Client: The target is a bacterial HigA2-like helix-turn-helix domain-containing protein: MTQDDLDLVRGSGNIFRDFGDQNADLEQLRCLLAAEIIKVLDEQALTVREASQRSGFAAADFSRVRQVNLGRFTVDHLMLMLERLDQKVEVSVKVKQQT

The starting minibinder is: MSKKERREERRKEYKEVIKEYFGVDEEEISSPRKIARLAAKHNDAPSATSILLILLAAMTDPEEGEERAEKAVEKLEELIEKRKKQ

Predicted starting complex, target first:
């Protein structure tokens, strides 16, 4: 794949906000966490069964993440899946008052 | 047109905009897992990651994802057109 020098890859936008979705920041966070889980599965060549055995979460959870069926996953659920696959999620929080 | 035919046509549509915008060929996105791999590769670009996952979600479960996927296609088409004018 060639270098991606397009507007989306500048990295700071929120496509869910652009679409007017409710809870756009939460939707984006869930997508980013899901993408990190998918990255671990791909880079380590893990089947959903192997990921389940290592993490203690159901193989179906990993299958749903690969299919981007995220409606039943909370942020803490996705973060725990990463932690149990030996990934460290570092969090930085900024809170602004809405106007 | 049947539900199966509509899903296949939308899948082809999504793949065409992905190939054009991201500069990848059919082999790189020939399966849902390869599309997920592409999305994960852009993990430092949240908008790119998210738009690929939106399209993938609609490919696997169209009932929930079709509306967002339509917006995602429109956005990618807009950006493709802007690229042609640069």

Where do they meet?

Consultant: The binder's fourth helix lies across a largely nonpolar target surface that includes L8, I15, F16, L32 and V68. Its third helix reaches target K39 and D42, and its fifth covers target F19. All structures and effects here come from computation, not experiment.

Client: How does the first candidate, F22->W/A72->S, rate for binding?

Consultant: Very harmful, most likely. Binder F22, in the first helix, only grazes target M1, while A72, in the fifth, rests against target F19. The variant has no reliable placement. Extra bulk or a hydroxyl beside an aromatic ring could be responsible.

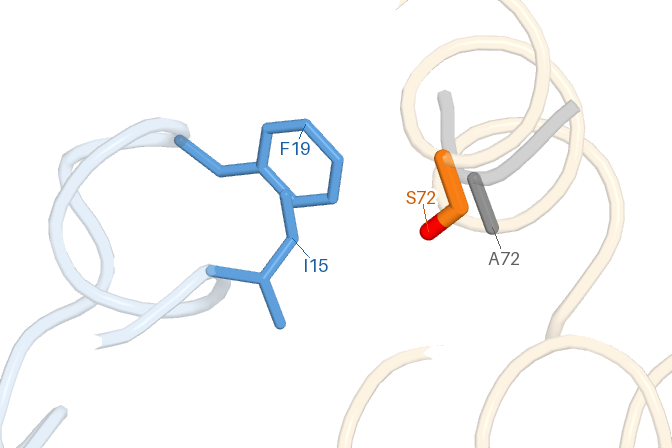
Binder A72->S is shown near target I15 and F19, with the old side chain gray, the new one orange and target residues blue. Here and below, any dashes link polar atoms that lie close in one sampled model; some don't hold up in repeat predictions, and the text doesn't count them.

Client: Does E28->K/L76->K tighten or loosen the modelled complex?

Consultant: It loosens it greatly, leaving no trustworthy arrangement. Binder E28, in the second helix, has no lasting target contact, and L76, in the fifth, just brushes target L8. Those contacts explain little, though replacing leucine with a charge might disturb the binder's own packing.

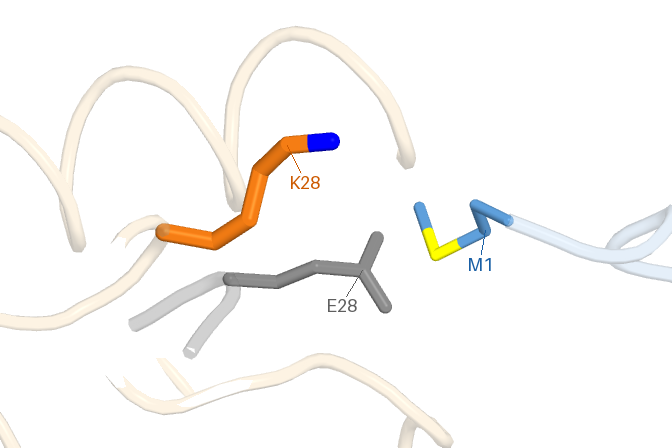
Binder E28->K is shown near target M1, with the variant overlaid on the earlier design's pose.

Client: With R37->N/P46->L, does the binder become less sticky?

Consultant: Yes, far less, by prediction, and its placement becomes uncertain. Binder R37, in the third helix, forms a salt bridge with target D42 that neutral asparagine cannot make. P46 starts the fourth helix against target Q28 and L32. Either loss could matter.

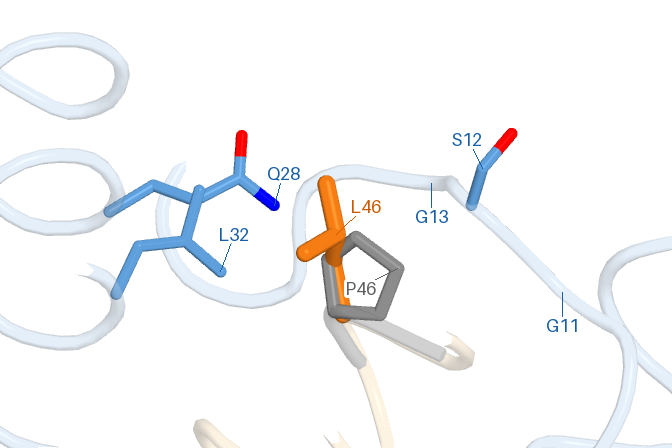
Binder P46->L is shown with target G11, S12, G13, Q28 and L32.

Client: What is expected of A36->L/I54->A?

Consultant: Decline, a steep one, with no dependable docking. In the starting design, binder A36 meets target I38, and binder I54 meets target F16 and F19. Leucine may crowd the first spot, while alanine may leave the aromatic patch underfilled.

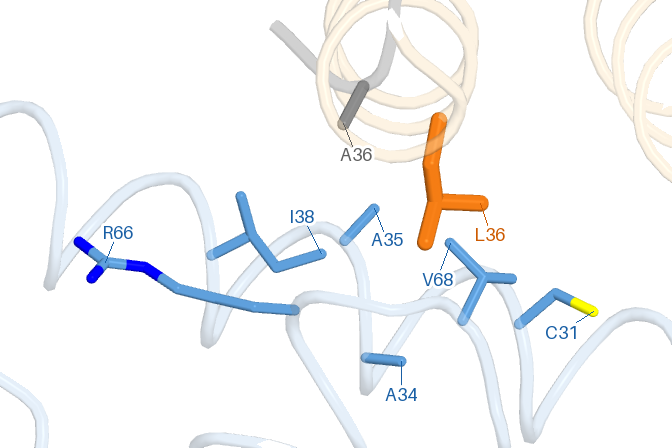
Binder A36->L is shown with target C31, A34, A35, I38, R66 and V68.

Client: How would you rate E28->K/R83->P?

Consultant: Harmful, most likely. Binder position 28 stays out of contact, and position 83 loses a faint touch on target L6. Elsewhere, binder A45 loses packing against target V9, as do S47 and I51 against target L8. Proline may distort the end of the fifth helix.

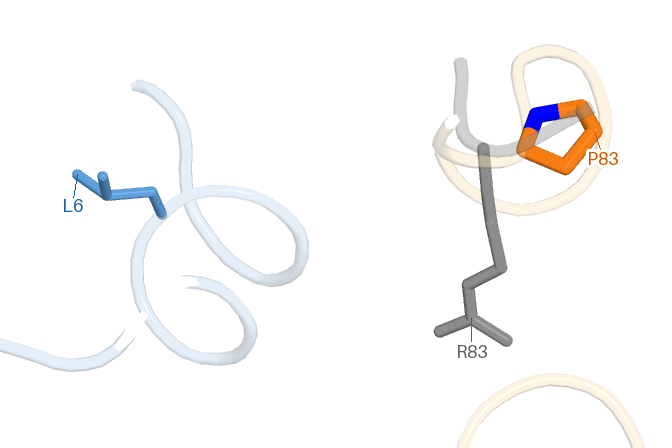
Binder R83->P is shown beside target L6.

Client: Does D61->N make the modelled complex tighter or looser?

Consultant: Tighter. Binder D61, in the loop after the fourth helix, has no stable partner, whereas asparagine hydrogen-bonds to the backbone of target Q67. Its amide can donate a hydrogen bond where aspartate cannot, and shedding the charge may also help. Binder R83 gains a salt bridge with target D7 too. This candidate becomes the best design so far.

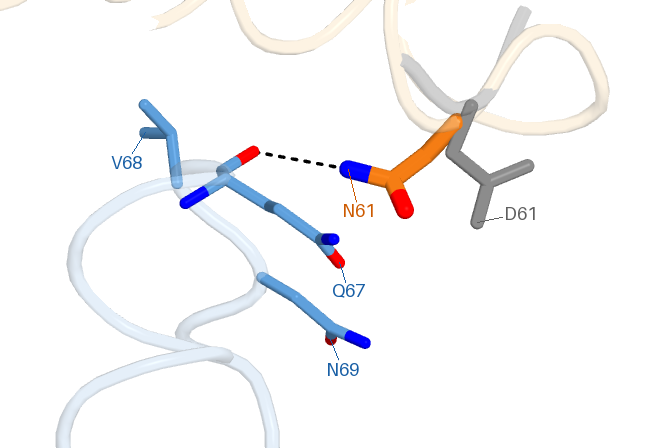
Binder D61->N is shown with target Q67, V68 and N69.

Client: Does adding P46->I/K71->I make it less sticky?

Consultant: Yes, much less in the prediction, with no credible placement. Binder P46 fits against target Q28 and L32, while K71, in the fifth helix, contacts target F19 and hydrogen-bonds to its backbone. Proline's compact ring may suit the helix start better than branched isoleucine, but neither change is isolated.

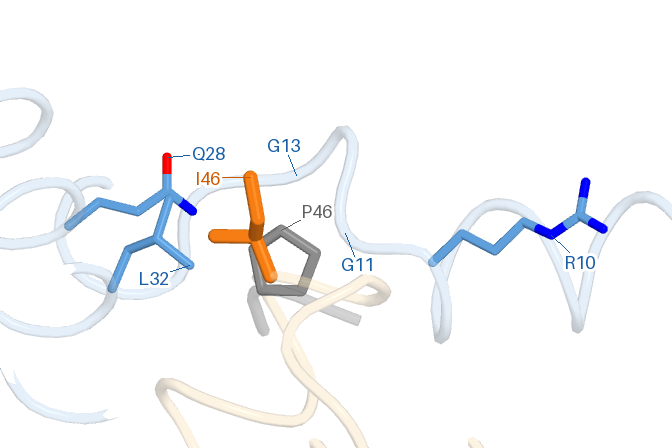
Binder P46->I is shown with target R10, G11, G13, Q28 and L32.

Client: What is the predicted effect of K71->L?

Consultant: None, roughly. Leucine keeps the packing against target F19 but gives up the backbone hydrogen bond, suggesting that bond is dispensable here. The binder retains K71.

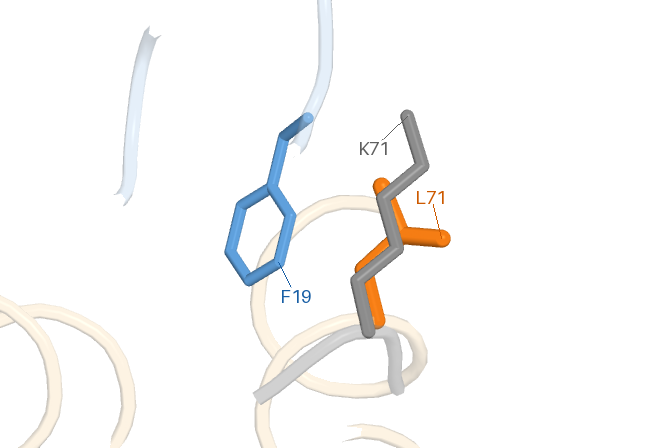
Binder K71->L is shown beside target F19.

Client: What is your rating for A40->D/L53->I?

Consultant: Very harmful, most likely. Binder position 40, in the third helix, still touches target K39 but now puts a negative charge near target E36 and E43. In the fourth helix, binder I53 keeps target C31 and loses V68. Both repulsion and altered branching are plausible causes.

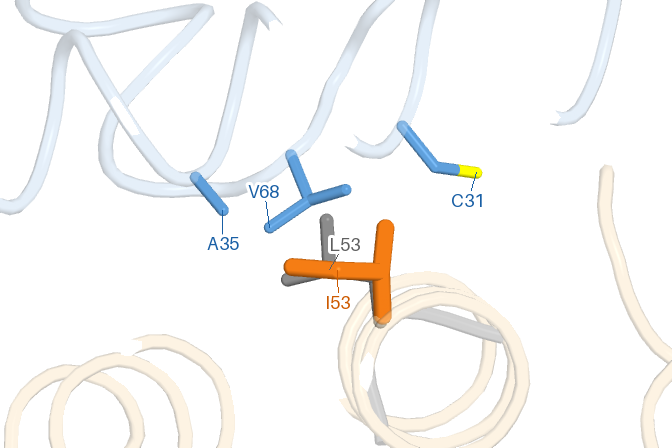
Binder L53->I is shown with target C31, A35 and V68.

Client: In the model, does N43->P/N61->E tighten or loosen the complex?

Consultant: It loosens it sharply. Binder loop position 43 skims target E36 and K39 either way. Binder E61 trades the bond to target Q67 for one to N69, and binder R83 loses its salt bridge. Proline may strain the loop, or a negative charge at 61 may be unwelcome.

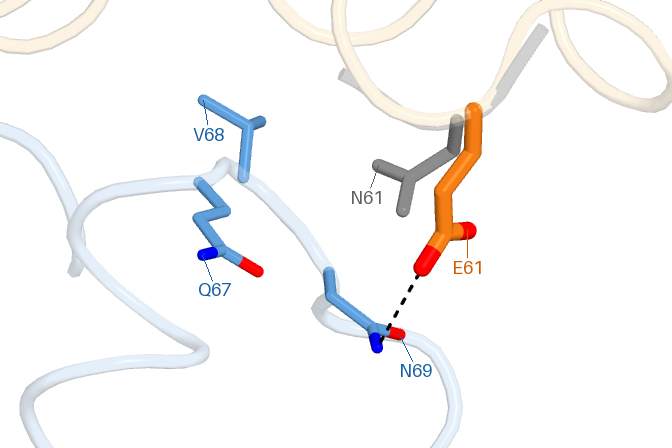
Binder N61->E is shown with target Q67, V68 and N69.

Client: Is the binder less sticky with A45->S/L56->I?

Consultant: No, it is predicted to be stickier. Binder loop position 45 shifts its light touch from target L8 to V9, and position 56, in the fourth helix, stays against target V68. The bridge from binder R83 to target D7 disappears, so the contacts don't readily explain the gain. Both changes join N61 in the best design so far.

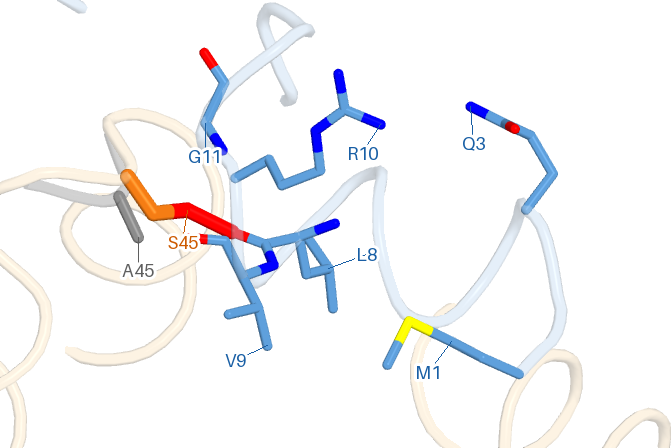
Binder A45->S is shown with target M1, Q3, L8, V9, R10 and G11.

Client: Which word sums up the prediction for T49->F/N61->D?

Consultant: Decline, and a large one. Binder T49, in the fourth helix, nestles against target L32, whereas phenylalanine merely grazes C31, perhaps being too big to fit. Binder N61 by now only brushes target Q67, V68 and N69, and aspartate loses even that. New packing between binder Y21 and target V9 does not compensate.

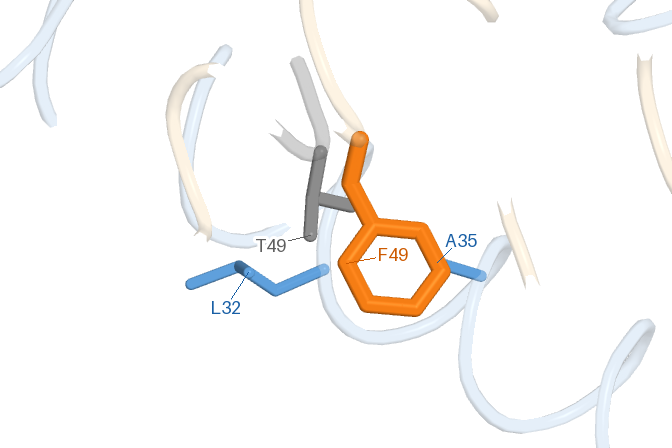
Binder T49->F is shown with target L32 and A35.

Client: How does P46->H/K75->I rate?

Consultant: Harmful, most likely. Histidine keeps proline's contacts with target Q28 and L32. In the fifth helix, binder position 75 switches from target I15 to F19, which also gains binder R68 and loses A72. That rearrangement or the loss of proline's rigidity might be the cost.

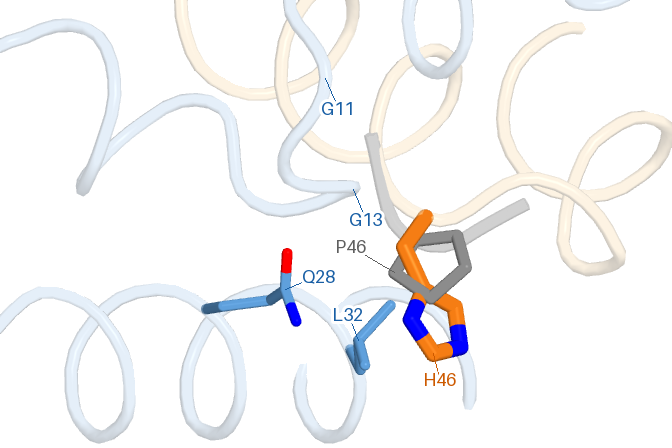
Binder P46->H is shown with target G11, G13, Q28 and L32.

Client: Does A57->G/A58->G tighten or loosen the computed complex?

Consultant: It tightens it. In the fourth helix, binder position 57 eases off target V68, and 58 remains out of contact. Binder H42, L53 and N61 gain packing with target V9, A34 and N69, respectively. Target F19 loses packing from binder I54 and A72, plus the hydrogen bond from K71. Glycine usually destabilizes helices, but here it may let the binder settle differently. Both changes carry forward.

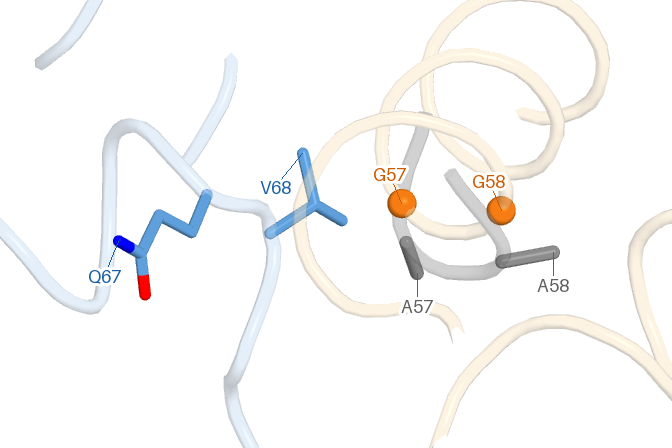
Binder A57->G/A58->G is shown with target Q67 and V68.

Client: Does E9->R/A40->L leave the binder less sticky?

Consultant: No, about equally sticky in the model. Binder position 9, in the first helix, has no lasting contact either way, and L40 meets target K39 as alanine does. Binder N61 gains a hydrogen bond to target N69, but binder H42 loses target V9, and binder S45 loses the backbone bonds it now makes to target L8 and V9. Neither change is kept.

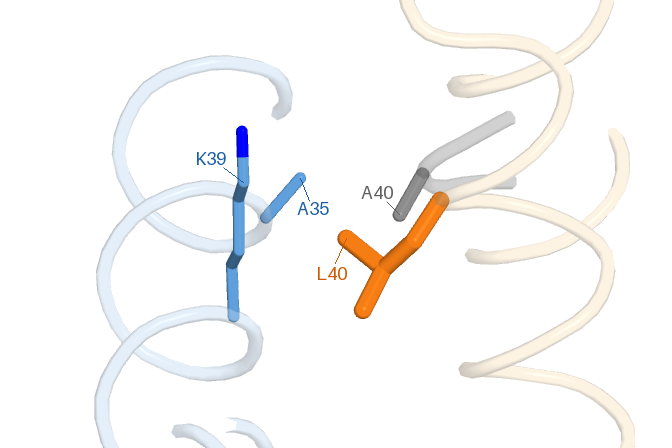
Binder A40->L is shown with target A35 and K39.

Client: What is the expected consequence of D25->E/A40->L?

Consultant: None to speak of. Binder loop position 25 stays unengaged, and L40 again meets target K39. Binder S45 loses its bond to target V9, and binder L53 loses target A34. Extra bulk at 40 seems tolerated without benefit, and the best design so far stands.

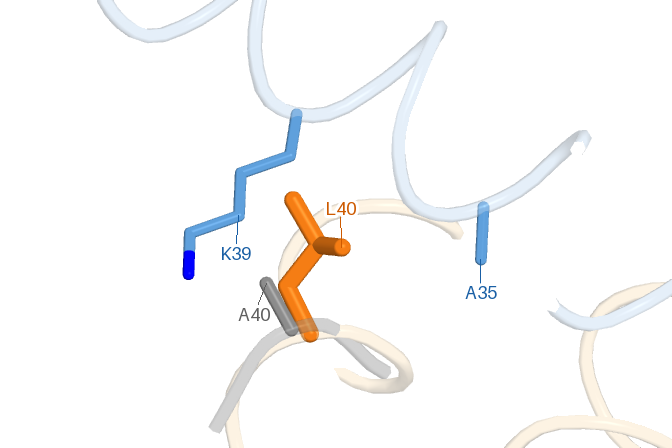
Binder A40->L is shown beside target A35 and K39.

Client: Which design is best overall?

Consultant: The one carrying A45->S/L56->I/A57->G/A58->G/D61->N, with a confidently modelled interface and far better predicted binding than the start: MSKKERREERRKEYKEVIKEYFGVDEEEISSPRKIARLAAKHNDSPSATSILLILIGGMTNPEEGEERAEKAVEKLEELIEKRKKQ

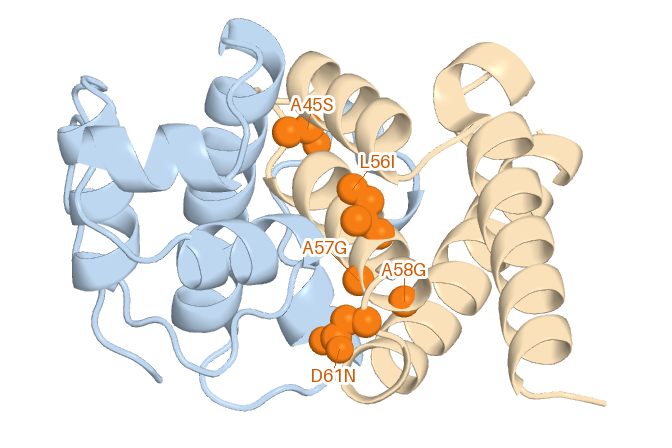
The final complex is shown with the target pale blue, the binder pale orange and side chains that differ from the start as orange spheres.

Client: What does this target want from a binder?

Consultant: The predictions favor a closely fitting, mostly nonpolar fourth helix: compact P46 and T49 against target L32, and aliphatic I51, L53, I54 and I56 against target L8, C31, F16 and V68, respectively. Glycines at binder 57 and 58 are favored as a pair.

Around that core, they favor neutral N61, the only gain isolated to one change, and small, polar S45, which arrives with I56 and ultimately bonds to the backbone of target L8, V9 and G11. The binder's positive side chains meet target acids: R37 with D42, R68 with D21 and E27, and K75 with D18. Binder 71 can cover target F19 with lysine or leucine.

The predictions discourage acids at binder 40 or 61, bulk at 36 or 49, shrinking I54, replacing P46, and prolines at 43 or 83, though these warnings rest mostly on paired changes.